# Mutating a minibinder against an archaeal DUF192 protein

The target is a DUF192 domain-containing protein from Archaea.

Target sequence: MKLKINNEFYEFTLCNTFFSKFKGLMFSKKKNLLFSFPVKTKPLIHMFFVFYPITIITLDESYRILEYKYIYPFQLFLPKYKVKYILEIPKKIEANKVFFIDKAY

Starting binder: DKKKIIEEMERFEKTFPFMIKQIEEYYEEVEEEDDEDSEEIIEQLKFLLRFVIDFFLFVLKEFLEELQ

Predicted complex (target, then binder):
């Protein structure tokens, strides 16, 4: 699925199950992940067995950015706010806005 | 393969203490807050800890089998 971030299009792989969200980028080549939660929650984000840093962007149900942070392998991150979506991007970016091309999963 | 198992043991030996320390630090921080969200976060930390321990035991078991 495609999202527009800072006037550039990015392709994301959807993670909407417990296992896909827990696995994330563990033991994986670089790719962009979109985490989707059925109800807003404060998930514990882990980088265990992820061997490169990633940009985490958390979003509410209206696709507004709640937080973003660049985190490193083997770190943990706990969002300050309940999130509906999480973007994981294995490169350093700063984002002001995110636009979904196809709505809501 | 024995060479791959040895490499995994060396990597895990370097990262295992750090992962455990991260879990412990967040557990202490979350337990101090003790609100409604704390219970769910603690369960996620327990699951993550179990995973790390189980993965270590799996790698160790494979290593010991290669030595026989």

All structures and binding outcomes here are computed predictions, not measurements.

1. R11L changes an arginine in the binder's first helix that rests against the target's F51. The variant is predicted to bind better and becomes the incumbent. L11 reaches both F49 and F51 on the target, and a hydrophobic side chain probably suits these rings better than a charged one. Elsewhere, binder L48 picks up target L76, while binder F12 loses target F49.

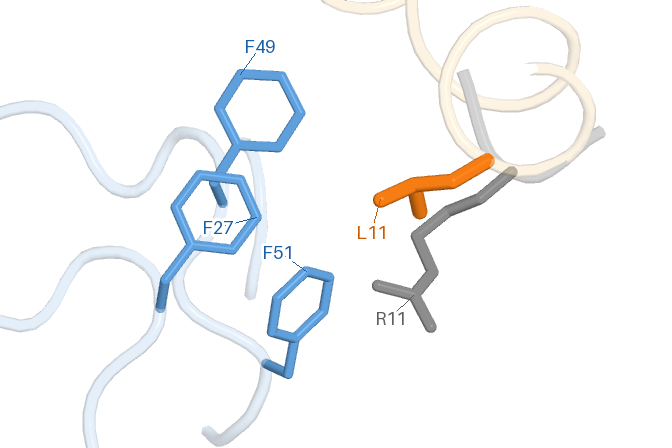
R11L beside the target's F27, F49 and F51, with the old side chain in gray, the new one in orange and target residues in blue. In every panel, a dashed line is a polar contact in that particular model; the description keeps to bonds found in a majority of the models.

2. D37W replaces a second-helix aspartate that forms a salt bridge with the target's K42. Predicted binding is much weaker, and the mutation is dropped. The model finds no reliable pose. Losing the charge pair, adding a bulky ring, or both could be responsible.

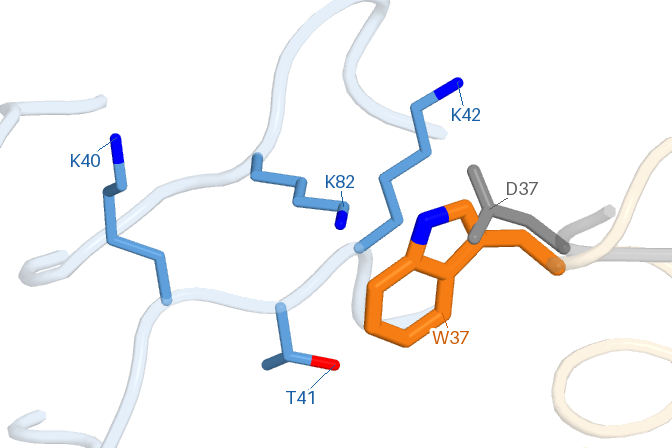
D37W with the target's K40, T41, K42 and K82.

3. I23S/D37M alters a first-helix isoleucine that contacts target F48, along with the aspartate paired with target K42. The pair is expected to hurt badly and is discarded. No convincing complex emerges. A hydrophobic contact and a salt bridge are given up together, so the blame cannot be assigned.

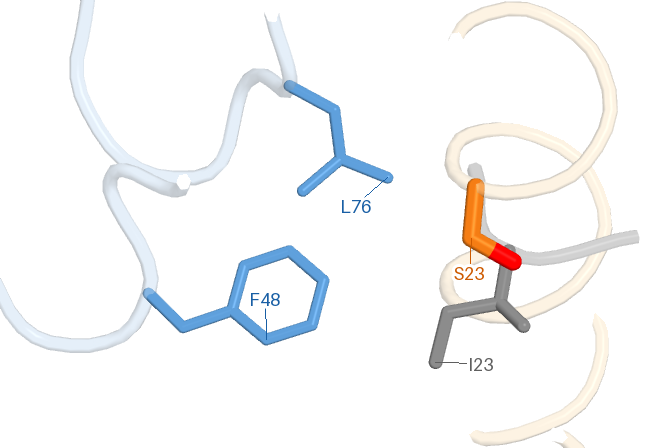
I23S, laid onto the earlier design's pose, with the target's F48 and L76.

4. E25K reverses the charge at a first-helix position with no steady target contact. Predicted binding is improved, and the mutation is kept. K25 makes no steady contact either, although binder F12 regains target F49. Any effect seems indirect, and the contacts do not explain how it arises.

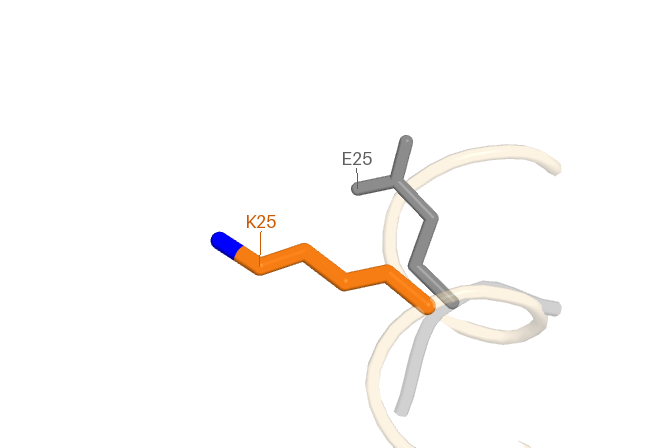
E25K, with no target residue close enough to draw.

5. M19G/Q44E/F55L spans both helices. Binder M19 touches target F48, F49 and F74, and binder F55 touches target F27 and F49. Binder Q44 lies against target P43 and L44 and hydrogen-bonds to the backbone of K42 and L44. The variant is predicted to bind far worse, so the incumbent stays. Its pose is uncertain. Glycine removes a side chain and can destabilize a helix, but any of the three changes could contribute.

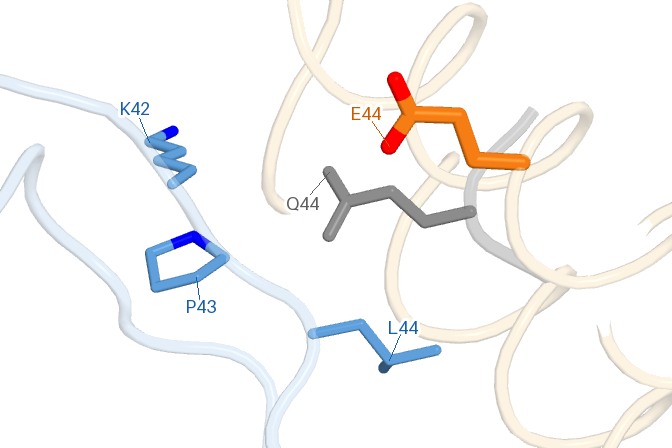
Q44E, laid onto the earlier design's pose, with the target's K42, P43 and L44.

6. F12L/Q22T shrinks two first-helix residues. Binder F12 contacts target F49, while binder Q22 leans on target L76 and hydrogen-bonds to its backbone. Predicted binding is stronger, and both mutations carry forward. L12 and T22 keep the same packing partners, but the hydrogen bond is gone, so it appears dispensable. The contacts reveal neither why the pair helps nor which change matters.

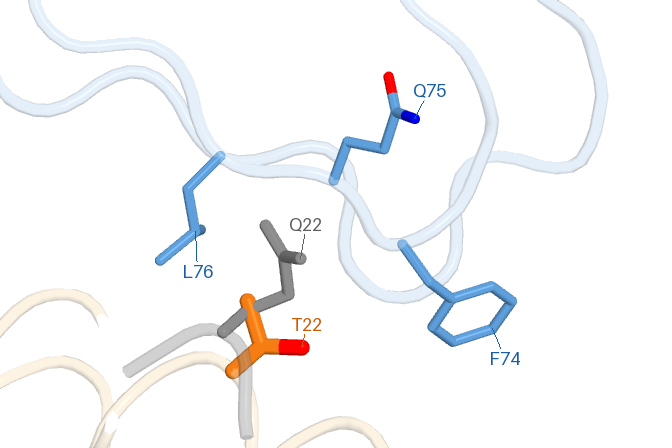
Q22T with the target's F74, Q75 and L76.

7. F51M swaps out a second-helix ring that sits against the target's F22, M26 and F49. This is expected to reduce affinity and is not kept. M51 holds on to the first two but trades target F49 for F48, and a hydrogen bond from binder E40 to target T41 disappears. A flat, rigid ring probably fills this aromatic site better than a flexible chain.

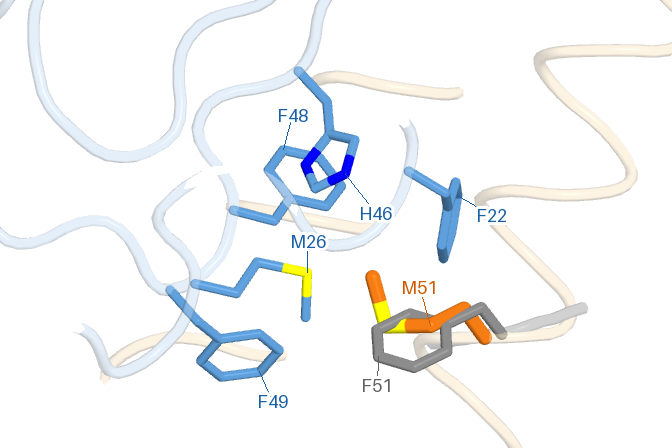
F51M with the target's F22, M26, H46, F48 and F49.

8. M19Q changes the first-helix methionine lying among target F48, F49 and F74. Predicted binding is sharply reduced, and the methionine stays. Q19 still touches F48 and F74, but both it and binder L11 lose target F49, and the bond from binder E40 to target T41 is lost too. Glutamine is similar in length to methionine, so the likely problem is a polar amide among nonpolar rings.

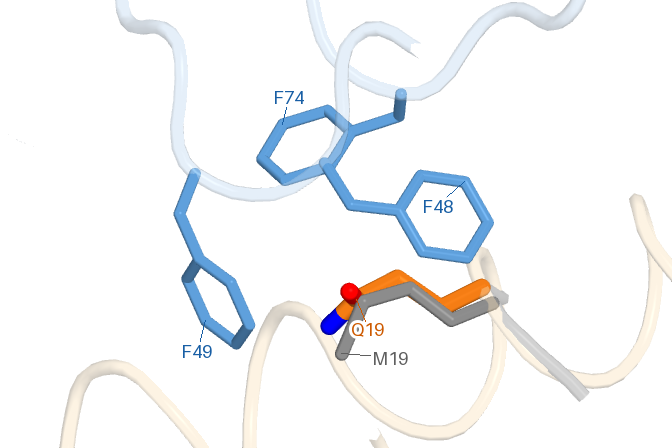
M19Q with the target's F48, F49 and F74.

9. F18Y/M19W/F51Y enlarges three binder residues. F18 contacts target F74; M19 contacts target F48, F49 and F74; and F51 contacts target F22, M26 and F49. The combination is predicted to bind much worse and is set aside. The model cannot place it with confidence. Tryptophan may crowd the site, or the new hydroxyls may lack partners, but the trial cannot separate these ideas.

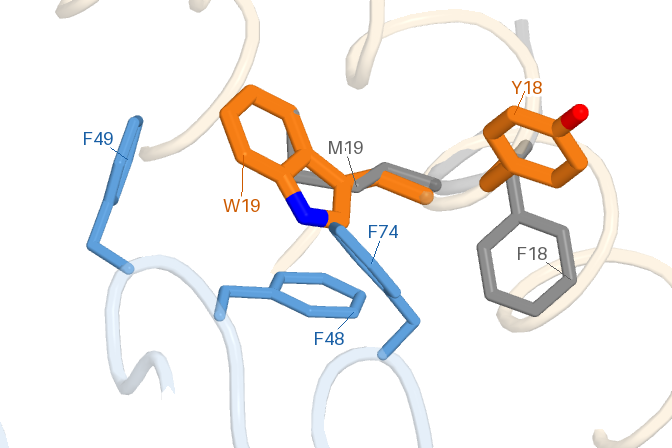
M19W and F18Y with the target's F48, F49 and F74.

10. Q44A/L45Y/F51M falls within the second helix. Binder Q44 bonds to the backbone of target K42 and L44, binder L45 touches target L44, and binder F51 meets target F22, M26 and F49. Together they are expected to reduce affinity greatly, leaving the incumbent in place. No dependable pose is found. F51M alone costs less, which suggests further harm from the missing amide at 44, the larger ring at 45, or both.

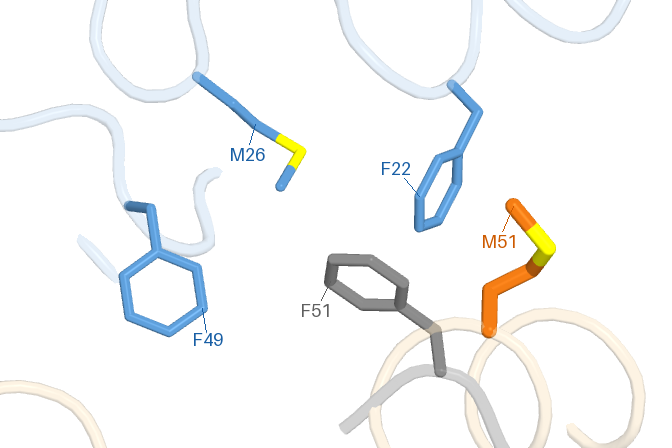
F51M with the target's F22, M26 and F49.

11. D1S/I20V/Y26M changes the binder's N-terminal residue and two in its first helix. D1 and I20 have no steady target contacts, while Y26 rests on target L76 and L78 and hydrogen-bonds to the L76 backbone. The variant is predicted to bind better and takes over as incumbent. M26 gives up the hydrogen bond but touches target L44, L76 and L78, while binder L48 loses target L76. A flexible, nonpolar chain may fit these leucines well, though S1 and V20, still without steady contacts, could also contribute.

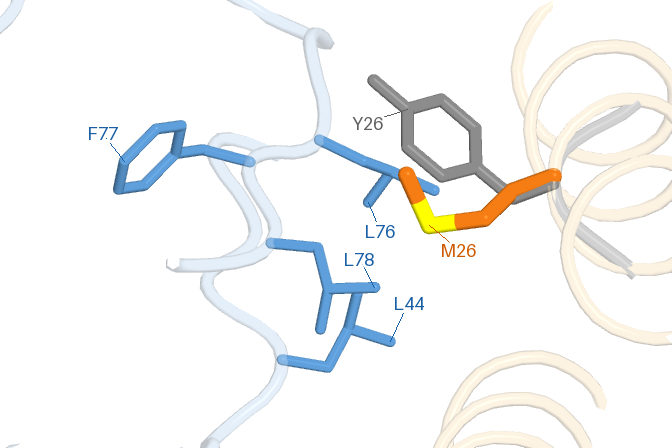
Y26M with the target's L44, L76, F77 and L78.

12. I23Q/E40D alters the isoleucine against target F48 and a second-helix glutamate that now only grazes target T41. Predicted binding is far weaker, and neither change is kept. The complex has no trustworthy pose. As in trial 3, position 23 turns polar, hinting that target F48 needs a hydrophobic partner, but neither trial isolates that change.

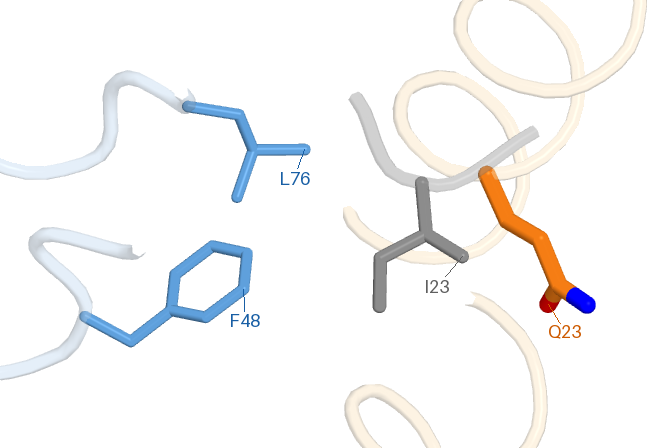
I23Q with the target's F48 and L76.

13. K14I/E66A removes a charge from each helix, at positions without steady target contacts. Predicted binding is essentially unchanged, so the incumbent stands. Neither new residue engages the target, which probably explains the lack of effect.

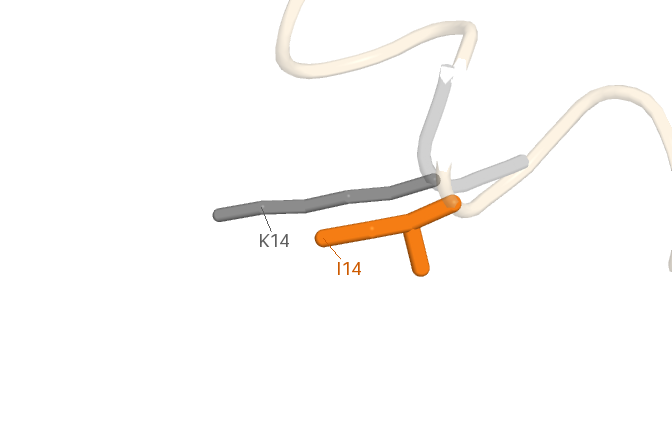
K14I, with no target residue near enough to show.

14. F47I/L48M/F55W reworks the second helix. Binder F47 contacts target F18 and F22; binder L48 contacts target F22, H46 and F48; and binder F55 contacts target F27 and F49. The set is expected to hurt severely and is dropped. M48 keeps its partners, but I47 loses target F18 and only brushes F22, and W55 loses target F27. These lost ring contacts are plausible causes, though none of the changes is tested alone.

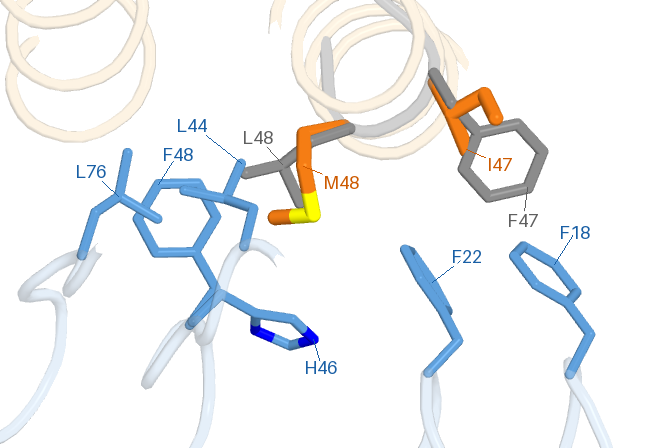
L48M and F47I with the target's F18, F22, L44, H46, F48 and L76.

15. E40D/L48N changes the glutamate that grazes target T41 and the leucine against target F22, H46 and F48. Predicted binding is greatly reduced, and the pair is discarded. D40 lightly touches target T41 and K42, N48 retains only target F48, and binder L12 loses target F49. A polar asparagine seems poorly suited to this aromatic site. However, E40D also appears in trial 12 and could contribute to both losses.

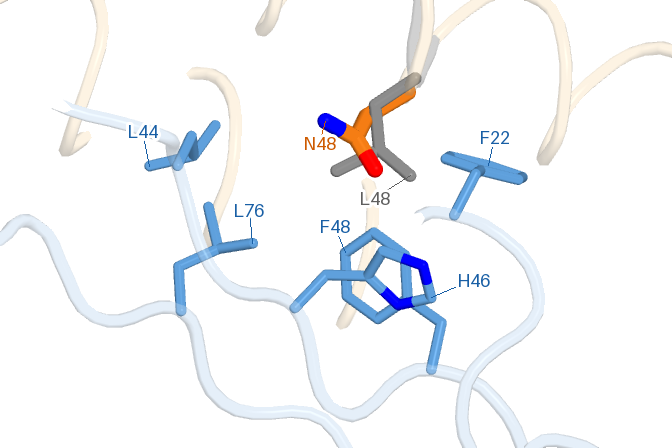
L48N with the target's F22, L44, H46, F48 and L76.

16. E33K reverses a first-helix charge that has no steady contact with the target. Predicted binding is about the same, and the glutamate stays. K33 also finds no partner. Evidently the predicted gain from E25K does not extend to every such swap.

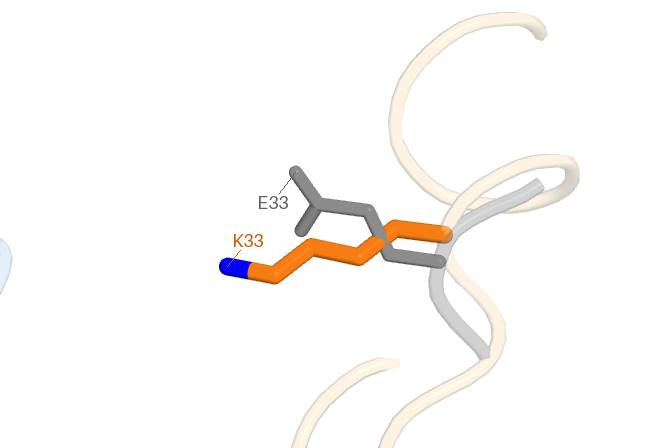
E33K, with no target residue close enough to draw.

17. L57I replaces a second-helix leucine that makes no steady target contact. The variant is predicted to bind about as well as the incumbent and is not adopted. I57 likewise stays off the target, and such a conservative change probably disturbs little.

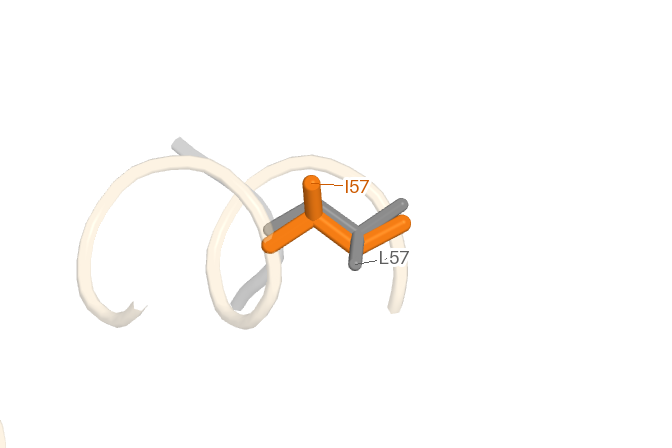
L57I, with no target residue near enough to show.

18. R50S shortens a second-helix arginine that lacks a steady target contact. It is expected to make little difference to binding, so the incumbent remains. S50 gains no contact, and the arginine's charge appears unimportant to the interface.

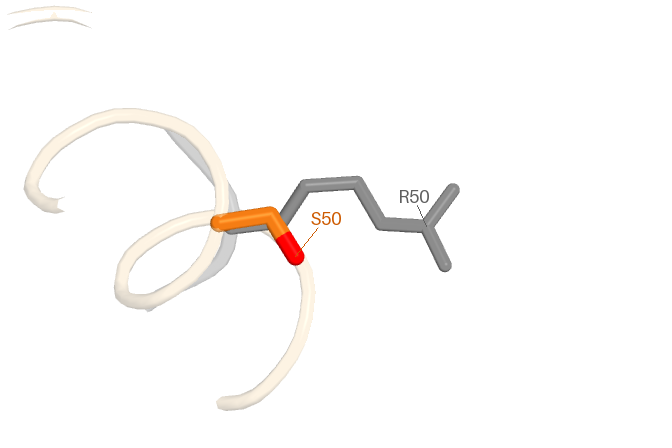
R50S, with no target residue close enough to draw.

19. Q44W/F51K replaces the glutamine bonded to the backbone of target K42 and L44, and the ring against target F22, M26 and F49. The variant is predicted to bind far worse and is not kept. The model settles on no clear pose. Tryptophan cannot reproduce the amide's bonding, and lysine brings a charge to a nonpolar site, so either could be at fault.

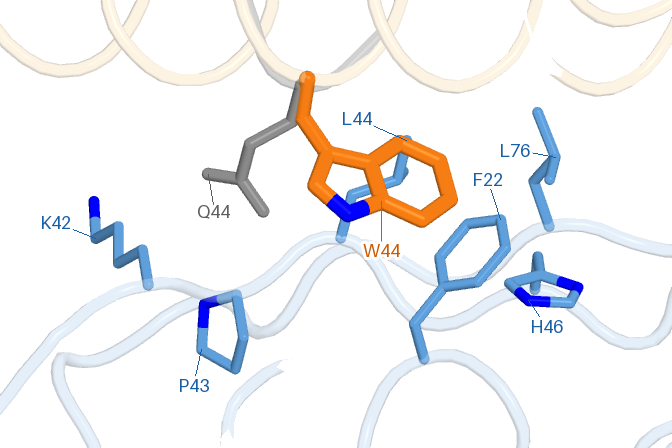
Q44W, laid onto the earlier design's pose, with the target's F22, K42, P43, L44, H46 and L76.

The best design overall comes from trial 11 and carries D1S/R11L/F12L/I20V/Q22T/E25K/Y26M. It is predicted to bind far better than the starting binder, with a confidently modelled interface.

Final binder: SKKKIIEEMELLEKTFPFMVKTIEKMYEEVEEEDDEDSEEIIEQLKFLLRFVIDFFLFVLKEFLEELQ

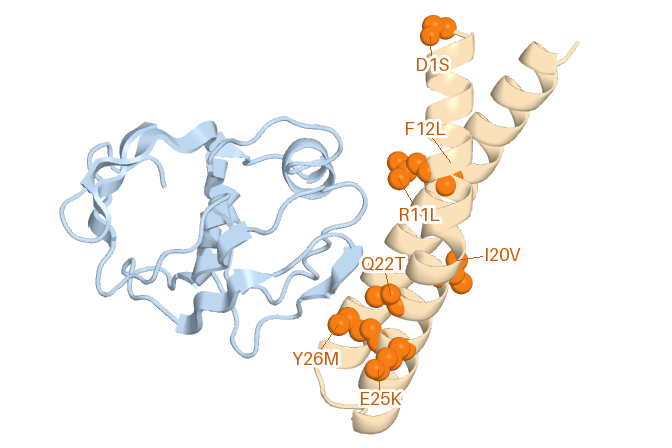
The whole final complex, with the target in pale blue, the binder in pale orange and side chains that differ from the start as orange spheres.

Against this target, the predictions favor two helices presenting a broad hydrophobic face to its phenylalanines and leucines. On the binder's first helix, single mutations support nonpolar side chains at 11, against target F49 and F51, and at 19, among target F48, F49 and F74. Binder L12, T15, F18, T22, I23 and M26 complete that face. Positions 22 and 26 appear able to do without their hydrogen bonds to target L76.

On the second helix, the predictions favor phenylalanine at 51. Combined mutations suggest, less firmly, keeping F47, L48 and F55 against the target's aromatic surface. Binder I41, L45 and V52 add nonpolar contacts. Two polar anchors also look worth preserving: binder D37, paired with target K42, and binder Q44, bonded to the backbone of target K42 and L44, although position 44 is never changed alone.

The predictions disfavor a polar residue at 19, probably also at 23 and 48, and the loss of the acid at 37. Every variant that introduces tryptophan at the interface is predicted to bind far worse, so extra bulk is no shortcut. Changes away from the interface are mostly neutral in the model, with E25K the clear exception.